Client: The target is a Toprim domain-containing protein from a Micrarchaeota archaeon, with this sequence: MQQSTKRGLGEKAKGDAPKRVAGKMHKGKLETLEKMFSSAESKVLLVEGKHDIAALRAVGVDARFVTANDTPERIAARLARTGESRVFLLLDFDREGLRKQQFFKAFLEEQGFSVETGFARKMRSLLGFTHAEEVERKYAVLKKKGELNGKNVR

The starting minibinder is: MKKVKKPLRFKVGDESFALFAFDEESEKIAKAFKKFLEENPLSEDVIEKAVVLLLKYQREGMGEEEFKEALKELLEESQ

Computed backbone of the complex, before any changes:
């Protein structure tokens, strides 16, 4: 006769510790992303194209954007014209995107720029995108999960 | 001998440029570039090409007089 589990579950209903821990982790992830998005206002972001810019603006990334759709020399010139020596790469994370990241990091550092790759890498770790244009969709899914978790409190 | 790049920032009108210098010659080149922008009515395309030339000449250690000649040729080609 093994009947102990239901009574224990009933008495623990007000103590939804696993659910609260999961909700706290999810809320922390959203807060981290939102801080990252707002921090981009001071940044110069090198992206692949217009669709990336649209997706990033939709989630509140209001950076200065330069697109990597020209010769490397012209891209470097446009980056110089921003007046900022620090450049943040936000390229895709497929094979070609990673190859471009390696190339632009080396090329722009040779020109004298300080090139940052960690901002995009952290954003990917939180959202799971491969292509930067997916950021809007991935963030929307993450926000909707947070709203459902809030409704399930208790 | 290592070259240490020193960031330079200068303004022409409302535009700021992130440039670099690691010796007196590269600084002279940046000053010649600034004067070129100030003295000429330039299209955006010509300005971009001039920045490309600037970055190239600084990277390759080219001389100020060679750079000025390249800017003159660029201006003539744009007209």
């Amino acid at each position: 006769m093994q009947q102990s589990t239901k009574r224990g579950l009933g008495e623990k209903a007000k103590g939804d510790a696993p659910k609260r821990v999961a909700g706290k982790m999810h809320k922390g992830k959203l807060e981290t992303l939102e801080k990252m998005f707002s921090s981009a206002e001071s940044k110069v972001l090198l992206v692949e194209g217009k669709h990336d810019i649209a997706a990033l603006r939709a989630v509140g990334v209001d950076a200065r954007f330069v697109t990597a759709n020209d010769t490397p020399e012209r891209i470097a010139a446009r980056l110089a014209r921003t007046g900022e020596s620090r450049v943040f790469l936000l390229l895709d994370f497929d094979r070609e995107g990673l190859r471009k990241q390696q190339f632009f990091k080396a090329f722009l550092e040779e020109q004298g720029f300080s090139v940052e790759t960690g901002f995009a890498r952290k954003m990917r770790s939180l959202l799971g995108f491969t292509h930067a244009e997916e950021v809007e969709r991935k963030y929307a899914v993450l926000k909707k999960k947070g709203e459902l978790n809030g409704k399930n409190v208790r | 001998m290592k070259k240490v790049k020193k960031p330079l920032r200068f303004k022409v009108g409302d535009e700021s440029f992130a440039l670099f210098a690691f010796d007196e010659e590269s600084e002279k080149i940046a000053k010649a570039f600034k004067k070129f922008l100030e003295e000429n009515p330039l299209s955006e395309d010509v300005i971009e090409k001039a920045v490309v030339l600037l970055l190239k000449y600084q990277r390759e250690g080219m001389g100020e007089e060679e750079f000025k000649e390249a800017l003159k040729e660029l201006l003539e080609e744009s007209q």

Consultant: All the structures and binding effects here are computed predictions, not measurements.

Client: The first step changes the binder's arginine 9 to glutamine and glutamate 48 to aspartate. What happens?

Consultant: It is predicted to bind worse, with no reliable pose. Originally, Arg9 in strand 1 hydrogen-bonds to the target's Gly83 backbone, and Glu48 in helix 2 forms salt bridges with its Arg74 and Arg78. The shorter replacements may not reach. The start remains the reference, the best design so far.

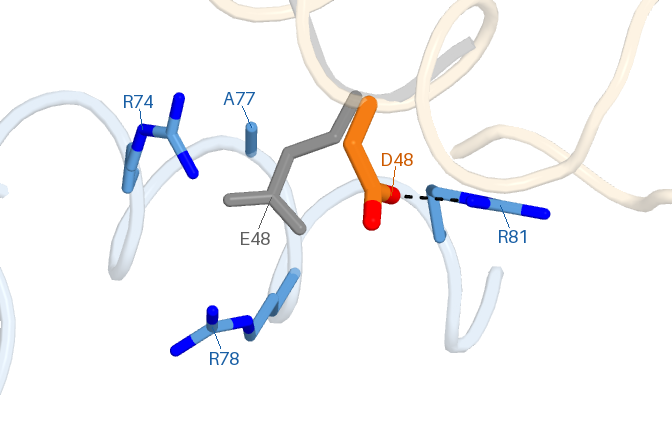
Glutamate 48 to aspartate near target Arg74, Arg78 and Arg81, with the old side chain gray, the new one orange and the target blue. Each close-up shows one of several predicted models, with close polar atoms joined by dashes; the description keeps to bonds found in a majority of the models.

Client: What about serine 16 to asparagine, alanine 18 to valine and leucine 55 to phenylalanine?

Consultant: This is predicted to bind far better and becomes the reference. In strand 2, Val18 keeps alanine's backbone hydrogen bond to the target's Ala80 and extends its packing to Ala80 and Ser85. In helix 2, Leu55 touches only the target's Ala76, whereas Phe55 also reaches Ala80, Gln111 and Phe113. Fuller nonpolar packing plausibly outweighs the losses, including position 16's backbone bond to target Gly83, though no mutation can be credited alone.

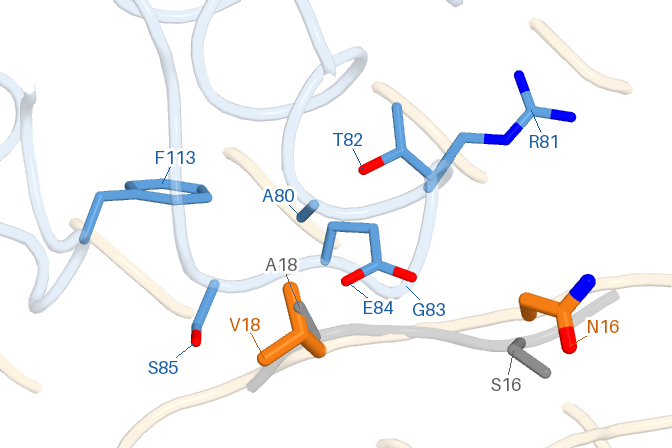
Alanine 18 to valine and serine 16 to asparagine beside target Ala80 through Ser85.

Client: Next, phenylalanine 17 to methionine and arginine 59 to leucine?

Consultant: The pair is predicted to bind far worse, and its placement is uncertain. In the reference, Phe17 lies against the target's Arg81, and Arg59 hydrogen-bonds to its Gln111. Methionine has no flat ring and leucine no polar tip, so either loss could matter.

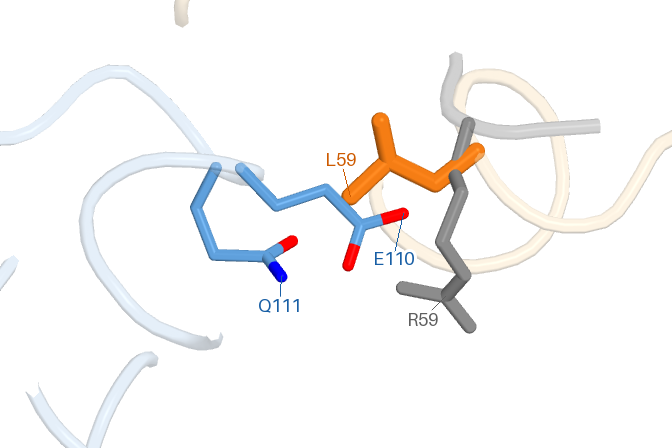
Arginine 59 to leucine near target Glu110 and Gln111.

Client: And arginine 9 to lysine, valine 18 to leucine and glutamate 48 to aspartate?

Consultant: Conservative as they look, together they are predicted to bind far worse, without a dependable pose. Leucine may fit poorly where Val18 nestles against the target's Gly83 to Ser85 loop. Aspartate may fall short of the target's Arg74, Arg78 and Arg81, all paired with Glu48 in the reference.

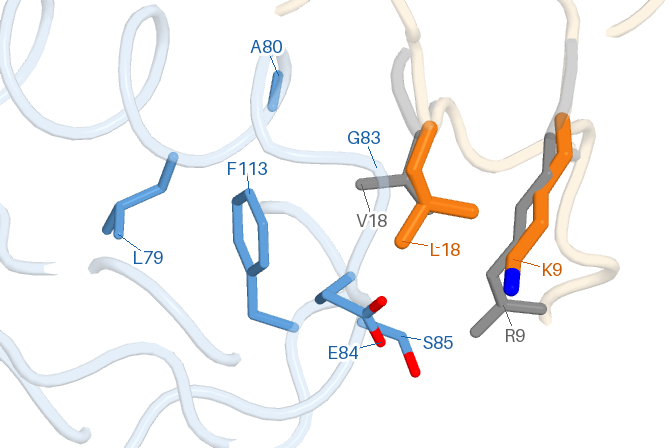
Valine 18 to leucine and arginine 9 to lysine near target Ala80, Gly83, Glu84 and Ser85.

Client: How about arginine 9 to glutamine, glutamate 44 to leucine and glutamate 48 to lysine?

Consultant: That variant is predicted to bind far worse and cannot be placed with confidence. Glu44, also in helix 2, normally pairs with the target's Arg81. Removing both acids and adding a positive charge opposite an arginine-rich helix probably turns attraction into repulsion.

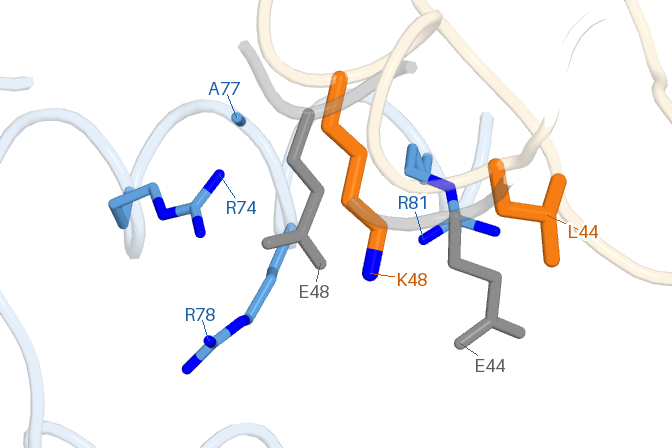
Glutamate 48 to lysine and glutamate 44 to leucine facing target Arg74, Arg78 and Arg81.

Client: What comes of glutamate 15 to glycine, phenylalanine 20 to tyrosine and lysine 49 to glutamine?

Consultant: The design is predicted to bind far worse, with no clear pose. Glycine gives up Glu15's salt bridge to the target's Arg81 and may loosen strand 2. Tyrosine adds a hydroxyl where Phe20 sits against the target's Ser85, Gln111, Gly112 and Phe113. Lys49 only grazes the target, making it a less likely cause.

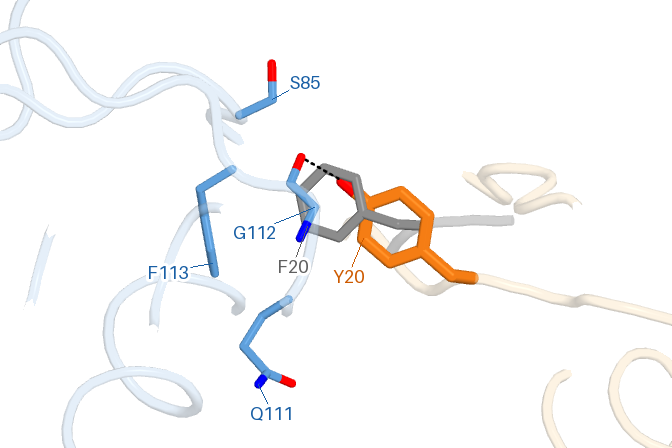
Phenylalanine 20 to tyrosine among target Ser85, Gln111, Gly112 and Phe113.

Client: Then phenylalanine 20 to leucine with arginine 59 to histidine?

Consultant: These are predicted to bind far worse, leaving the arrangement unresolved. Leucine may not cover the surface that Phe20's ring does, and histidine may be too short for Arg59's bond to the target's Gln111.

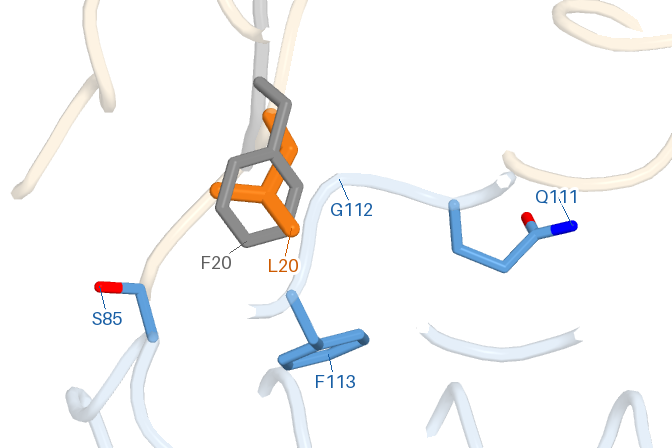
Phenylalanine 20 to leucine beside target Ser85 and Gln111 through Phe113.

Client: Suppose we take phenylalanine 20 to alanine and glutamate 44 to lysine?

Consultant: The result is predicted to bind far worse, and no trustworthy pose emerges. Alanine removes the ring altogether, while lysine puts a like charge near the target's Arg81. Either could be responsible.

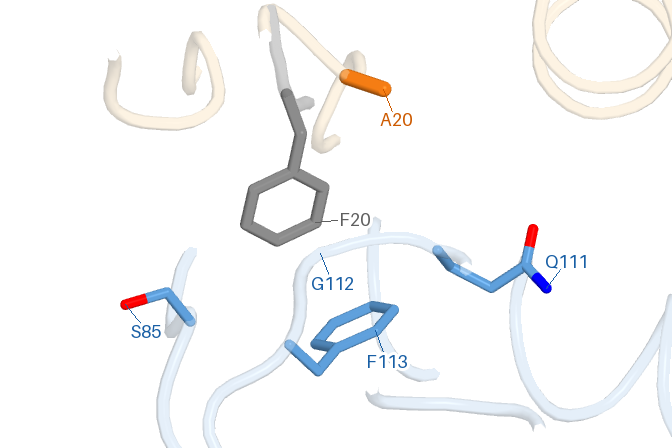
Phenylalanine 20 to alanine opposite target Ser85, Gly112 and Phe113.

Client: What about asparagine 16 to serine and phenylalanine 55 to leucine?

Consultant: Restoring these starting residues gives a design predicted to bind worse. Ser16 just brushes the target, as Asn16 does, but Leu55 keeps only the target's Ala76, losing Ala80, Gln111 and Phe113. The binder's Ile47 and Val51 regain contact with target Arg81, apparently without compensating. This suggests that the ring at 55 is the more important of the two.

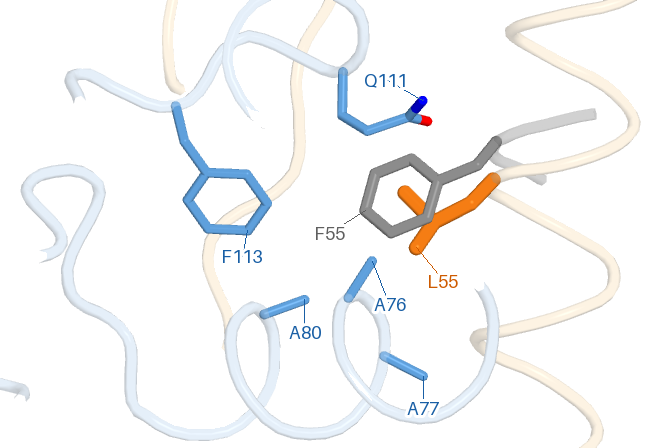
Phenylalanine 55 to leucine near target Ala76, Ala80, Gln111 and Phe113.

Client: And asparagine 16 to threonine with valine 18 to serine?

Consultant: This combination is predicted to bind far worse, with its position in doubt. Since Asn16 makes so little contact, I suspect the small, polar serine, which cannot match Val18's packing on the target's Ala80 and adjoining loop.

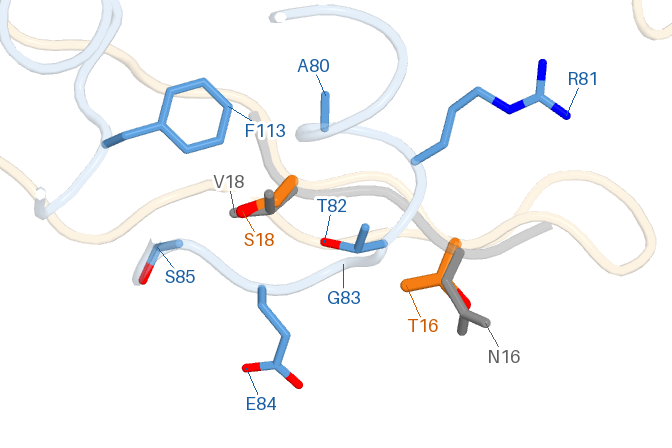
Valine 18 to serine and asparagine 16 to threonine along target Ala80 through Ser85.

Client: How do glutamate 44 to valine and valine 51 to serine fare?

Consultant: They are predicted to bind far worse and yield no convincing complex. Helix 2 gives up both an acid paired with the target's Arg81 and a nonpolar side chain resting on its Ala77. Their effects cannot be separated.

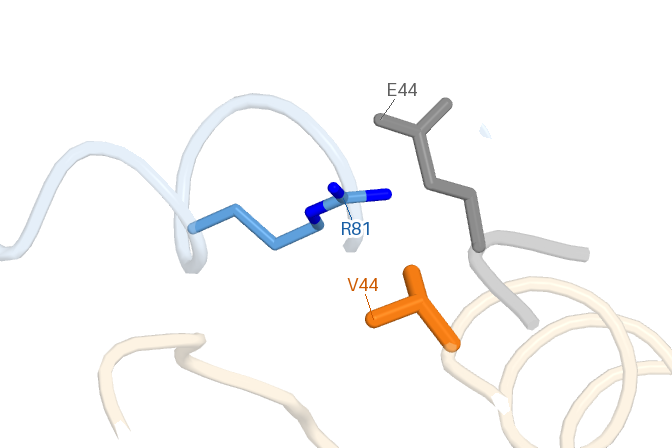
Glutamate 44 to valine near target Arg81.

Client: Now proline 7 to alanine and phenylalanine 20 to tyrosine?

Consultant: This one is predicted to bind far worse, with no settled pose. Pro7, in strand 1, hardly reaches the target's Ser85. Tyr20 has now appeared in two unfavorable variants, hinting that its hydroxyl is poorly accommodated, though it is never tested alone.

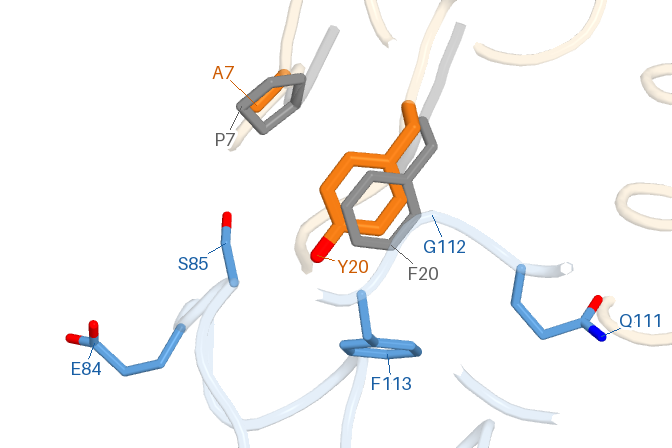
Phenylalanine 20 to tyrosine and proline 7 to alanine near target Ser85, Gly112 and Phe113.

Client: What of valine 18 to tyrosine and glutamate 48 to lysine?

Consultant: The variant is predicted to bind far worse, and its docking is unreliable. Tyrosine may be too bulky where valine's strand bonds to the target's backbone, and Lys48 would confront the target arginines that glutamate attracts.

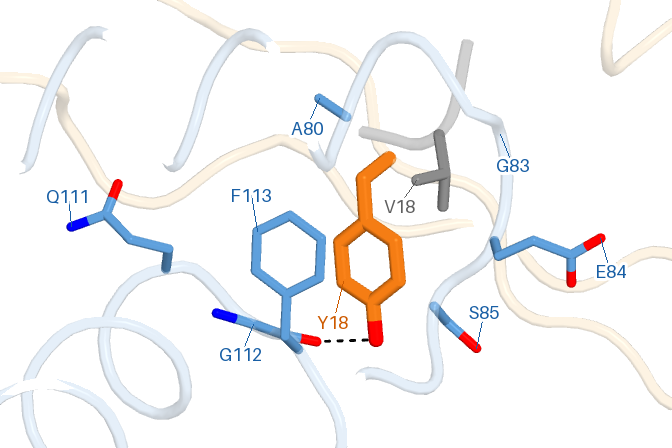
Valine 18 to tyrosine near target Ala80, Gly83, Glu84 and Ser85.

Client: And arginine 9 to lysine with glutamate 44 to aspartate?

Consultant: This pair is predicted to bind better, so it becomes the reference. Lys9 trades arginine's hydrogen bonds to the target's Gly83 and Ser85 for a salt bridge with its Glu84. Asp44 keeps the salt bridge to target Arg81, and the binder's Ile47 returns to that arginine, while Phe55 loses contact with target Gln111. The new charge pair may help, and lysine now looks less likely to blame for the earlier loss alongside Leu18 and Asp48.

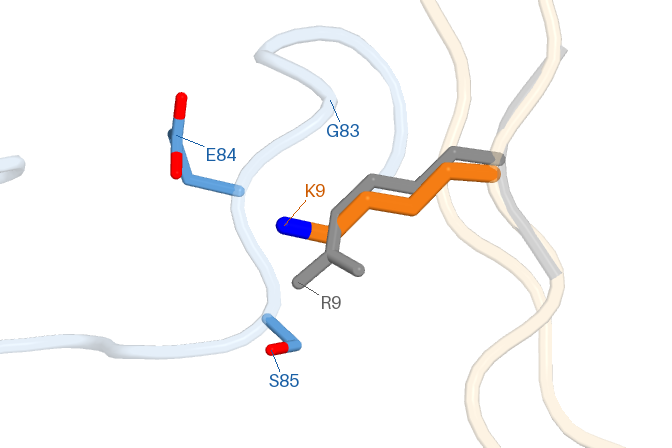
Arginine 9 to lysine beside target Gly83, Glu84 and Ser85.

Client: What follows from glutamate 15 to alanine, phenylalanine 20 to histidine and arginine 59 to glutamate?

Consultant: The design is predicted to bind far worse, without a credible pose. It gives up Glu15's salt bridge to the target's Arg81, makes the ring at 20 smaller and more polar, and puts an acid near the target's Glu110. Any of these could hurt.

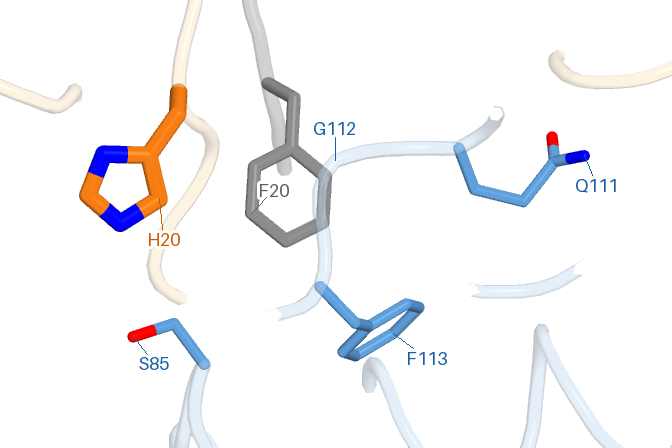
Phenylalanine 20 to histidine near target Ser85, Gln111, Gly112 and Phe113.

Client: And proline 7 to isoleucine with methionine 62 to lysine?

Consultant: Together they are predicted to bind better, making a new reference. Ile7 rests against the target's Ser85, which proline only skims. The binder's Val4 and Phe22 now meet target Gly112, and Asp44 gains a backbone hydrogen bond to target Arg81, although the binder's Lys5 loses its contacts. Loop residue 62 has no lasting target contact either way, so the contacts cannot explain any role it has.

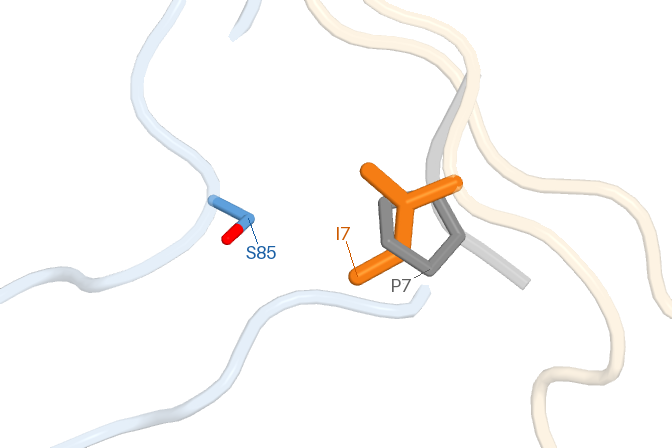
Proline 7 to isoleucine beside target Ser85.

Client: Which design is best overall?

Consultant: That one, with a confidently modelled interface, is predicted to bind far better than the start. It carries Ile7, Lys9, Asn16, Val18, Asp44, Phe55 and Lys62: MKKVKKILKFKVGDENFVLFAFDEESEKIAKAFKKFLEENPLSDDVIEKAVVLLFKYQREGKGEEEFKEALKELLEESQ

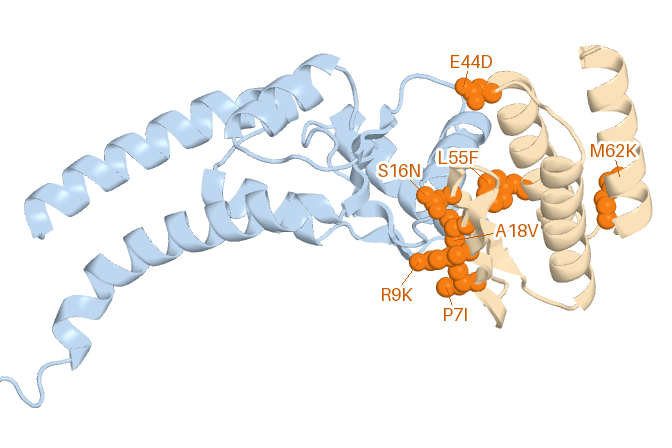
The final complex, with the target pale blue, the binder pale orange and side chains that differ from the start as orange spheres.

Client: So what does this target want from a binder?

Consultant: The predictions favor acids facing the target's Arg74, Arg78 and Arg81: glutamate at binder positions 15 and 48, and aspartate at 44 and 45. They also favor close nonpolar packing, with Val18 on a strand bonded to the target's Ala80, Phe20 and Phe55 against its Phe113, Phe17 on its Arg81 and Val51 on its Ala77. Around the edges, Ile7 suits the target's Ser85, Lys9 its Glu84 and Arg59 its Gln111.

They argue against removing or reversing the charges at 15, 44 and 48, shortening Glu48, putting larger or polar residues at 18, and replacing either Phe20 or Phe55. Since every step combines mutations, these preferences for individual positions remain inferences.